# Fitting a nanobody to an ArsR family regulator

How does a binder grip a surface where oily side chains and charges of both signs lie side by side? That is the problem posed by this mostly helical site on an ArsR family transcriptional regulator from Actinomycetes. Its leucines sit among glutamates, aspartates, arginines and histidines, so covering the nonpolar parts risks taking water away from polar groups that then need new partners.

Target sequence: MTMNGRALVFHALSEPTRLALLEHLRSGEHRVRDLVDHMGLAQSTVSVHLACLRDAGLVTVRAEGRASWFSLRRPDRLDALLRSADDLVEEPA

Starting nanobody (VHH): QLQLVESGGGLVQAGGSMRLSCAASRNTASLVMGWHRQAPGKQRELVAKIYSEFPIYADSVKGRFTISRDNTKNTVYLQMNSLKVEDTAVYYCAAARLLRDFAYWGQGTQVTVSS

The predicted pose of the binder on its target:
């Protein structure tokens, strides 16, 4: 069993832009275009970040025609992980 | 603990503009900051939130409202343009840790839009 999956998760969560994308997806599925519009970033930049999140298993994609709809794959598990990280650094905002 | 204090509310005519401010008692750079509103007899609803430099808006306010933050002043703003009577509500500043429900709330400021 490779340890790459764990490393991929932590790598994906280390970037504020990817954390913002995850926060955006909290409300439900979004097309890449919607995320590009909301983030104000180039489409290629958003696509690279989404691929990083997908490869880490944090988001899933559903194809519908030409559109790709991204959503959180396991929001309950992601929440639990982030709660543990918050506890580790100890103090809340 | 985090304290949030809103200011800037009041009476304005429809079509007008207003800017709300939210002062935080400490650094909020790592938090999701947001504005919610509650009209009489309605549930409180998200208006806008921002994490880092990336805002998210409710559909009903897109293109009219802008959320922004100044981390050097620990302050979050809501610029409200093209105001409608339907925007009348108490507006609350709130904060959350990322991907979690809002847990810190201000006392609210009244915005009244008259026709």
């Amino acid at each position: 069993m490779t340890m790459n999956g764990r490393a991929l998760v932590f790598h994906a969560l280390s970037e504020p832009t990817r954390l913002a994308l995850l926060e955006h997806l909290r409300s439900g599925e979004h097309r890449v275009r919607d995320l590009v519009d909301h983030m104000g970033l180039a489409q290629s930049t958003v696509s690279v970040h989404l691929a990083c999140l997908r490869d880490a298993g944090l988001v899933t994609v559903r194809a519908e025609g030409r559109a790709s709809w991204f959503s959180l794959r396991r929001p309950d598990r992601l929440d639990a992980l982030l709660r543990s990280a918050d506890d580790l650094v100890e103090e809340p905002a | 603990q985090l304290q949030l204090v809103e200011s800037g509310g009041g009476l304005v005519q429809a079509g007008g503009s207003m800017r709300l401010s939210c002062a935080a008692s400490r650094n909020t750079a790592s938090l999701v900051m947001g504005w919610h509103r509650q009209a009489p007899g309605k549930q409180r609803e998200l208006v806008a939130k921002i994490y880092s430099e990336f805002p998210i808006y409710a559909d009903s306010v897109k293109g009219r409202f802008t959320i922004s933050r100044d981390n050097t002043k620990n302050t979050v703003y809501l610029q409200m343009n093209s105001l409608k009577v339907e925007d009348t509500a108490v507006y609350y500043c709130a904060a959350a840790r990322l991907l979690r429900d809002f847990a810190y709330w201000g006392q609210g400021t009244q915005v009244t839009v008259s026709s």

All structures and binding effects described here are computed predictions, and none is a measurement. Residues are numbered sequentially along each chain, not by an antibody scheme.

In the starting model, the binder's CDR2 loop lays Tyr51, Phe54 and Ile56 against the target around Ala20, His24 and Met39, while its Lys49 pairs with target Glu23. From CDR1, Val32 also touches Glu23. CDR3 sets Leu98 and Leu99 against target leucines, pairs Arg97 and Arg100 with target Asp86, and pairs Asp101 with target Arg26.

Each design mutates the baseline, meaning the best binder so far, and is compared with it. Mutations carry forward only when their design becomes the baseline.

## CDR3 and CDR2 along the target's helices

What does Ala96Arg do in CDR3?

Prediction: The mutation is tolerated, with computed binding about level, and the baseline keeps Ala96. The alanine has no lasting contact with the target. Arginine forms a salt bridge with target Glu23 but also lies against the positive target Arg26, so attraction and repulsion may cancel. Elsewhere, binder Ile56 reaches target His38, and binder Leu99 loses target Leu22.

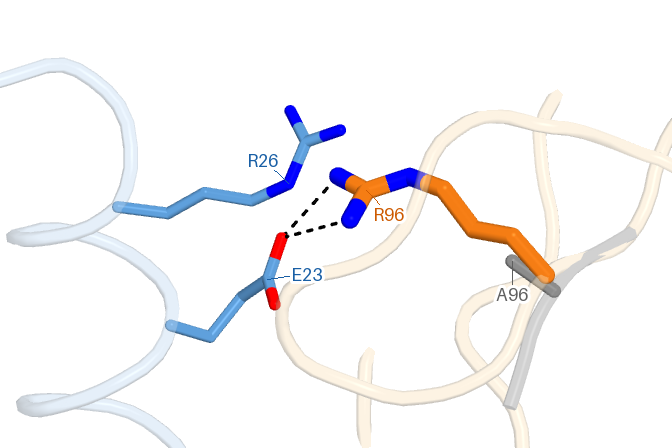
Ala96Arg beside target Glu23 and Arg26, with the old side chain in gray, the new one in orange and target residues in blue. Here and below, any dashes link polar atoms that lie close in one sampled model; the description keeps to bonds found in a majority of the models.

How does Tyr51Leu fare in CDR2?

Prediction: Computed binding goes down. Both side chains rest on target Leu19 and Ala20, so the contacts do not explain the drop. A broad, flat ring may simply cover this patch better than a branched chain.

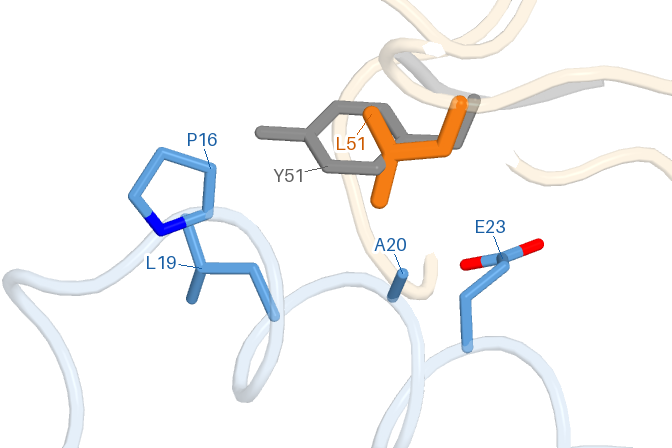
Tyr51Leu with target Pro16, Leu19, Ala20 and Glu23.

What follows from Leu99Pro in CDR3?

Prediction: The design scores far below the baseline. Binder Leu99 nestles among target Leu22, Arg26, Leu78 and Leu82, and its backbone hydrogen-bonds to target Glu23 and Arg26. With proline, the binder cannot be placed reliably. Proline has a shorter reach, restricts the loop and lacks a backbone NH, so it could disturb both packing and hydrogen bonding.

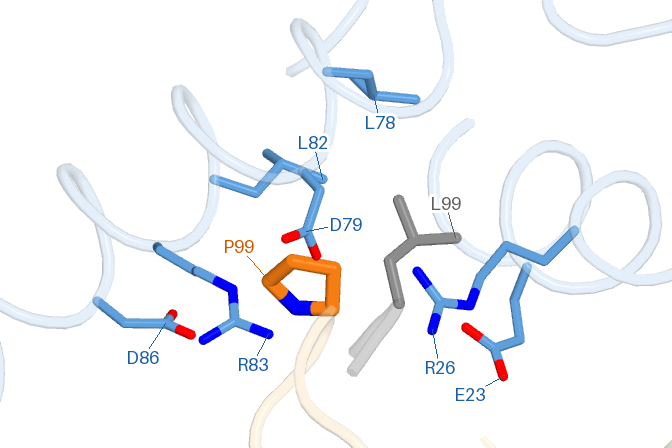
Leu99Pro with target residues including Glu23, Arg26, Leu78 and Leu82.

And Pro55His, in CDR2?

Prediction: Computed binding falls. The proline only grazes target His24 and His38, and the histidine grazes His38 alone. Farther off, binder Tyr51 loses target Leu19, while binder Leu99 loses target Leu78 and its backbone bond to target Arg26. The proline may hold a loop shape that seats the rest of the interface.

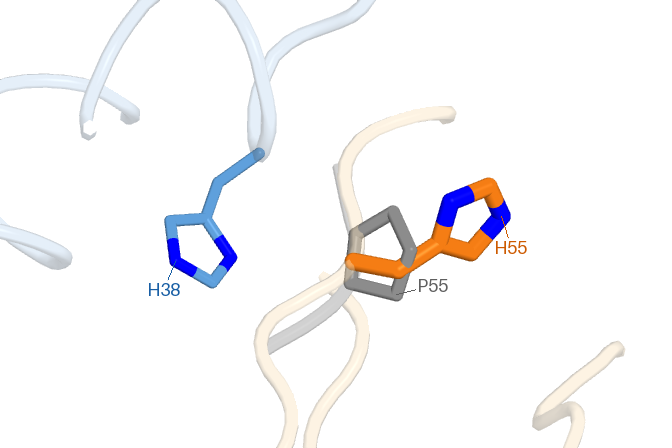
Pro55His next to target His38.

## CDR1 and the target's leucine cluster

What happens with Leu31Tyr in CDR1?

Prediction: Computed binding goes up, and Tyr31 joins the baseline. The leucine makes no consistent contact, whereas the tyrosine just brushes target Glu90. A hydroxyl suits an acidic neighbour, but so light a touch does not fully explain the gain.

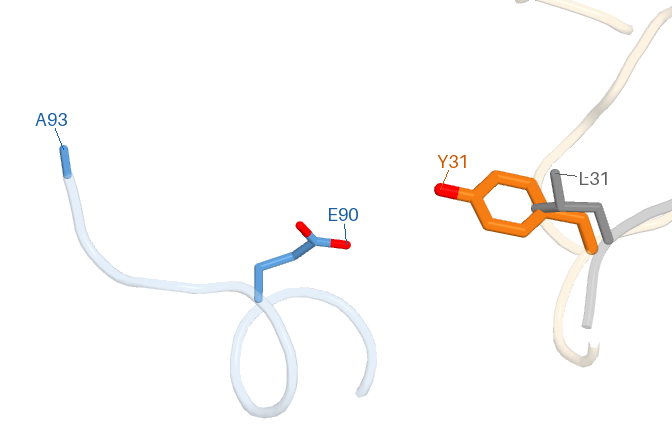
Leu31Tyr with target Glu90 and Ala93.

How does Ser30His/Leu99Phe, spanning CDR1 and CDR3, compare?

Prediction: It scores below the baseline. Neither serine nor histidine at binder position 30 holds a contact here. Phe99 keeps the leucine's packing partners and adds target Glu23 and Leu72, but loses the backbone bond to target Arg26. Salt bridges from binder Arg97 to target Asp86 and from binder Arg100 to target Asp79 also disappear. This design alone cannot separate the two mutations.

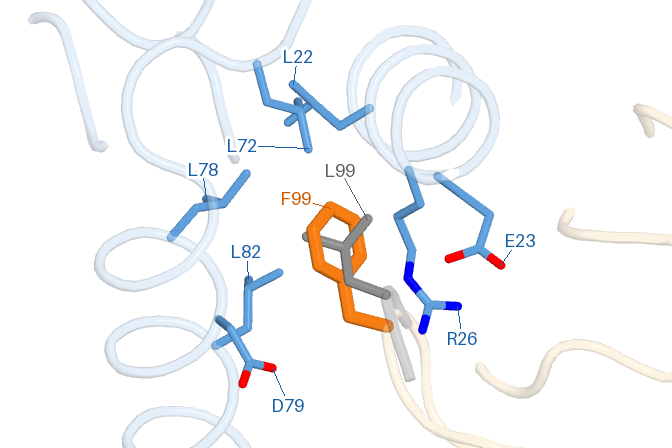
Leu99Phe among target Leu22, Glu23, Arg26, Leu72, Leu78, Asp79 and Leu82.

What does Leu99Phe do by itself?

Prediction: Computed binding goes down, so this mutation is enough to cause a loss. The ring retains the leucine's partners and backbone bonds and also presses on target Glu23. However, binder Val32 comes off Glu23, and binder Arg97 loses its salt bridge to target Asp86. The bulkier side chain seems to fit at the expense of other contacts.

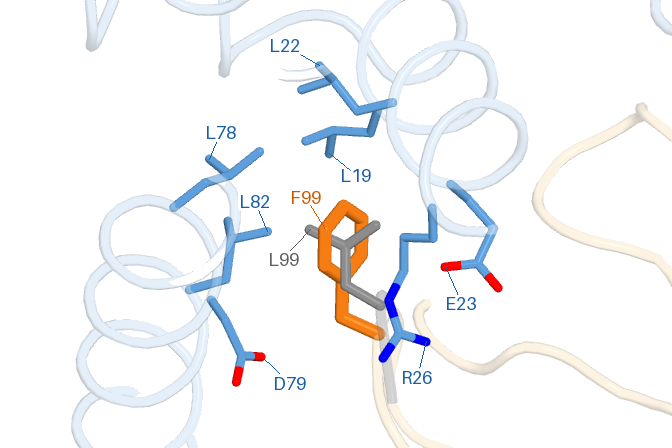
Leu99Phe with target residues including Leu19, Leu22, Glu23, Arg26, Leu78 and Leu82.

## The nonpolar patches and their charged borders

What comes of Tyr51Ser/Phe54His in CDR2?

Prediction: The pair is expected to be severely damaging. In the baseline, Tyr51 covers target Leu19 and Ala20, and Phe54 covers target Thr17, Ala20, Met39 and Leu41. The mutant yields no trustworthy bound arrangement. Smaller, more polar side chains probably match this largely nonpolar surface poorly, though each mutation's share is unknown.

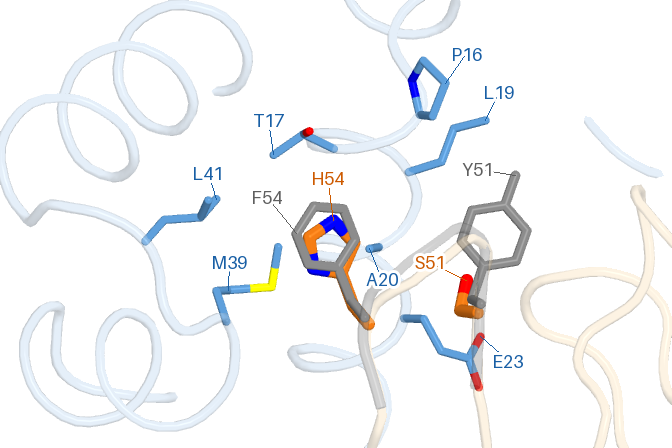
Tyr51Ser/Phe54His with target residues including Thr17, Leu19, Ala20, Met39 and Leu41.

Where does Val32Asn/Arg100Asp, in CDR1 and CDR3, land?

Prediction: It scores far below the baseline. Asn32 stays against target Glu23 and adds a hydrogen bond to it, and binder Tyr31 gains one to target Glu90. Asp100, however, gives up the arginine's salt bridges to target Asp79 and Asp86 and its contact with the like-charged target Arg83, and merely skims target Arg26. Reversing the charge beside those aspartates is the likelier cause, but neither mutation is tested alone.

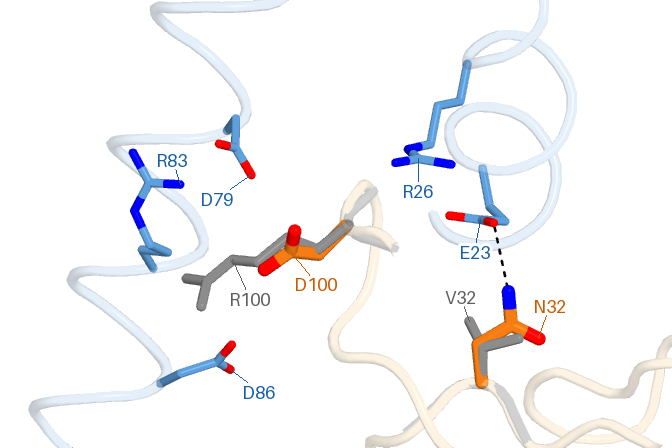
Val32Asn/Arg100Asp with target Glu23, Arg26, Asp79, Arg83 and Asp86.

What is the effect of Leu99Ala in CDR3?

Prediction: Computed binding drops steeply. No dependable complex emerges in place of the one where leucine meets target Leu22, Arg26, Leu78 and Leu82. Unlike proline, alanine can still offer the same backbone hydrogen bonds, which suggests that the leucine side chain matters in its own right.

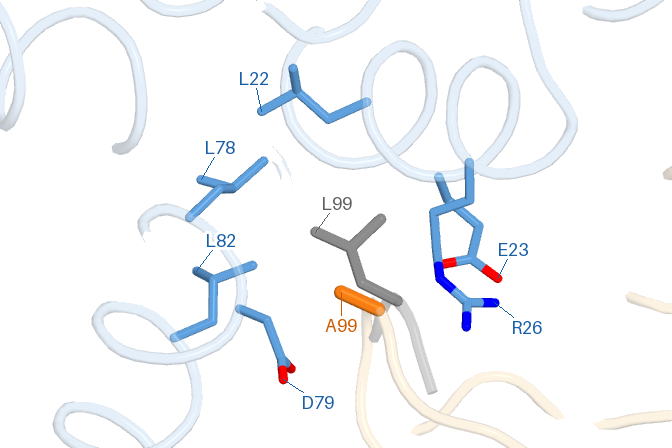
Leu99Ala with target Leu22, Glu23, Arg26, Leu78, Asp79 and Leu82.

How does CDR2 respond to Ser52Leu?

Prediction: The design scores below the baseline. Serine scarcely reaches target Pro16, while leucine packs against it, but binder Phe54 loses target Thr17. The added bulk may nudge the nearby ring from its preferred position.

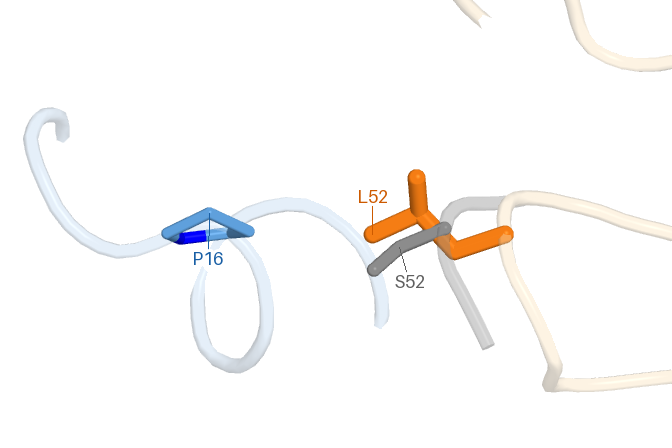
Ser52Leu beside target Pro16.

What about Tyr31Lys/Leu99Glu, in CDR1 and CDR3?

Prediction: Computed binding goes far down. The mutations remove the tyrosine near target Glu90 and the leucine in the target's leucine cluster, and the resulting model is too uncertain to assign contacts. Burying a carboxylate among leucines is costly, which agrees with the other losses at binder position 99, but Lys31 may contribute too.

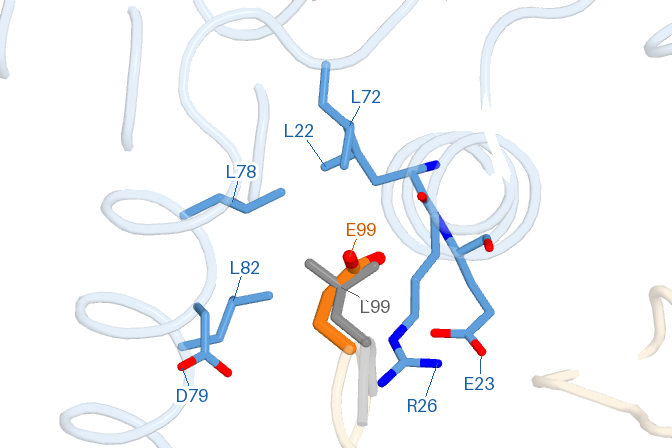
Leu99Glu with target residues including Leu22, Glu23, Leu72, Leu78 and Leu82.

What does Ser52Ile bring to CDR2?

Prediction: The mutation is modelled as damaging. Isoleucine turns the serine's faint touch on target Pro16 into real packing, but binder Arg97 loses its salt bridge to target Asp86. Both larger side chains tried here gain Pro16 and lose something else, suggesting there is little room to spare.

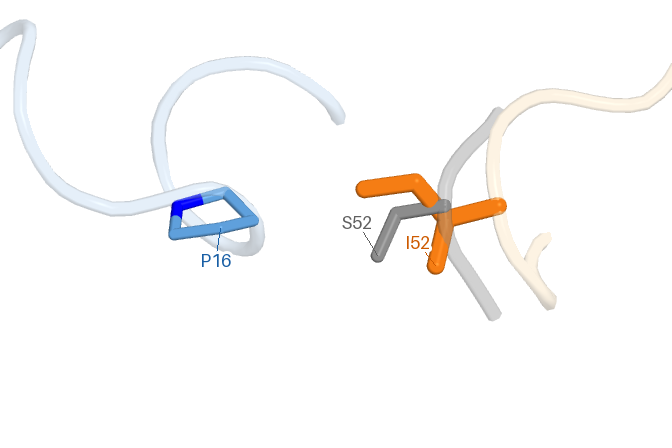
Ser52Ile beside target Pro16.

## Around target His24, Leu19 and Glu90

How does Ile56Asn/Asp101Ser, in CDR2 and CDR3, turn out?

Prediction: It scores above the baseline, and both mutations are carried forward with Tyr31. Where Ile56 leans on target His24, Asn56 hydrogen-bonds to that residue and to the backbone of target His38. Ser101 keeps only a glancing contact with target Arg26 in place of a salt bridge, and binder Lys49 loses its bridge to target Glu23. An amide can both donate and accept hydrogen bonds, which may outweigh these losses, but the gain belongs to the pair.

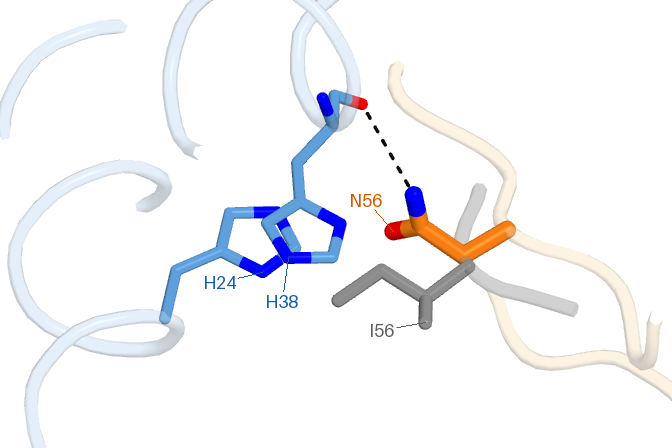
Ile56Asn with target His24 and His38.

What difference does Leu98Ile make in CDR3?

Prediction: Computed binding goes down sharply. In this baseline, Leu98 touches target Leu19, Glu23 and Leu82, and isoleucine misses Leu82. Binder Asn56 also loses its bond to the backbone of target His38. New salt bridges from binder Lys49 to target Glu23 and from binder Arg100 to target Asp86 do not compensate. Branching closer to the backbone may prevent the side chain from spanning the nonpolar surface.

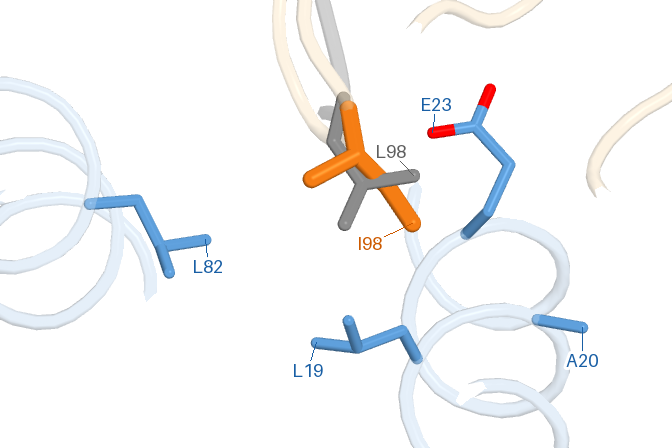
Leu98Ile with target Leu19, Ala20, Glu23 and Leu82.

What does Ser30His do on its own in CDR1?

Prediction: The mutation is computed to be advantageous and enters the baseline. Serine has no stable partner, whereas histidine lies against target Glu90 and hydrogen-bonds to it, probably thanks to its longer reach. Binder Arg97 stops packing against target Asp86. In the earlier design with Phe99, His30 makes no such contact, so its value may depend on the surrounding sequence.

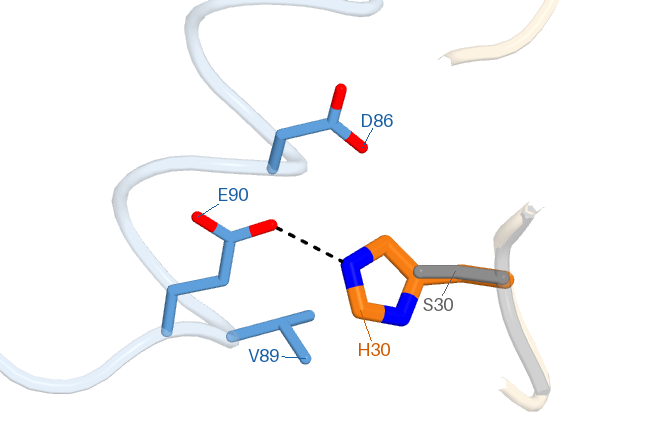
Ser30His with target Asp86, Val89 and Glu90.

## The whole interface

The best design overall is Ser30His/Leu31Tyr/Ile56Asn/Asp101Ser. Its computed binding is far above that of the starting nanobody, and its interface is modelled with confidence.

Final sequence: QLQLVESGGGLVQAGGSMRLSCAASRNTAHYVMGWHRQAPGKQRELVAKIYSEFPNYADSVKGRFTISRDNTKNTVYLQMNSLKVEDTAVYYCAAARLLRSFAYWGQGTQVTVSS

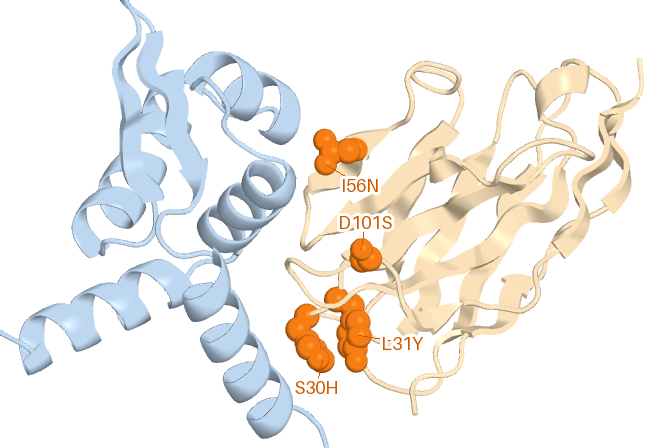
The whole complex, with the target in pale blue, the binder in pale orange and the Ser30His/Leu31Tyr/Ile56Asn/Asp101Ser side chains as orange spheres.

What does this target want from a binder?

The predictions favor a closely fitted nonpolar core. Binder Leu98 and Leu99 meet target Leu19, Leu78 and Leu82, and shape appears to count as much as oiliness, since isoleucine at 98 and every replacement tried at 99 lower computed binding. In CDR2, they favor keeping the aromatic pair Tyr51 and Phe54 around target Ala20, with a small serine at 52 and proline at 55.

Around that core, they favor polar partners. In the best model, binder His30 and Tyr31 hydrogen-bond to target Glu90, which also forms salt bridges with the binder's own Arg26 and Arg97. Binder Arg97 and Arg100 pair with target Asp86 and Asp79, respectively. Binder Asn56 and Ser101, tested only together, supply hydrogen bonds, the former to target His24 and the His38 backbone and the latter to target Arg26.

The predictions argue against reshaping the binder's central leucines, shrinking its CDR2 aromatics, adding nonpolar bulk at 52 and, less certainly, placing an acid at 100. On this surface, an added contact is no guarantee of better predicted binding, because it can cost one elsewhere.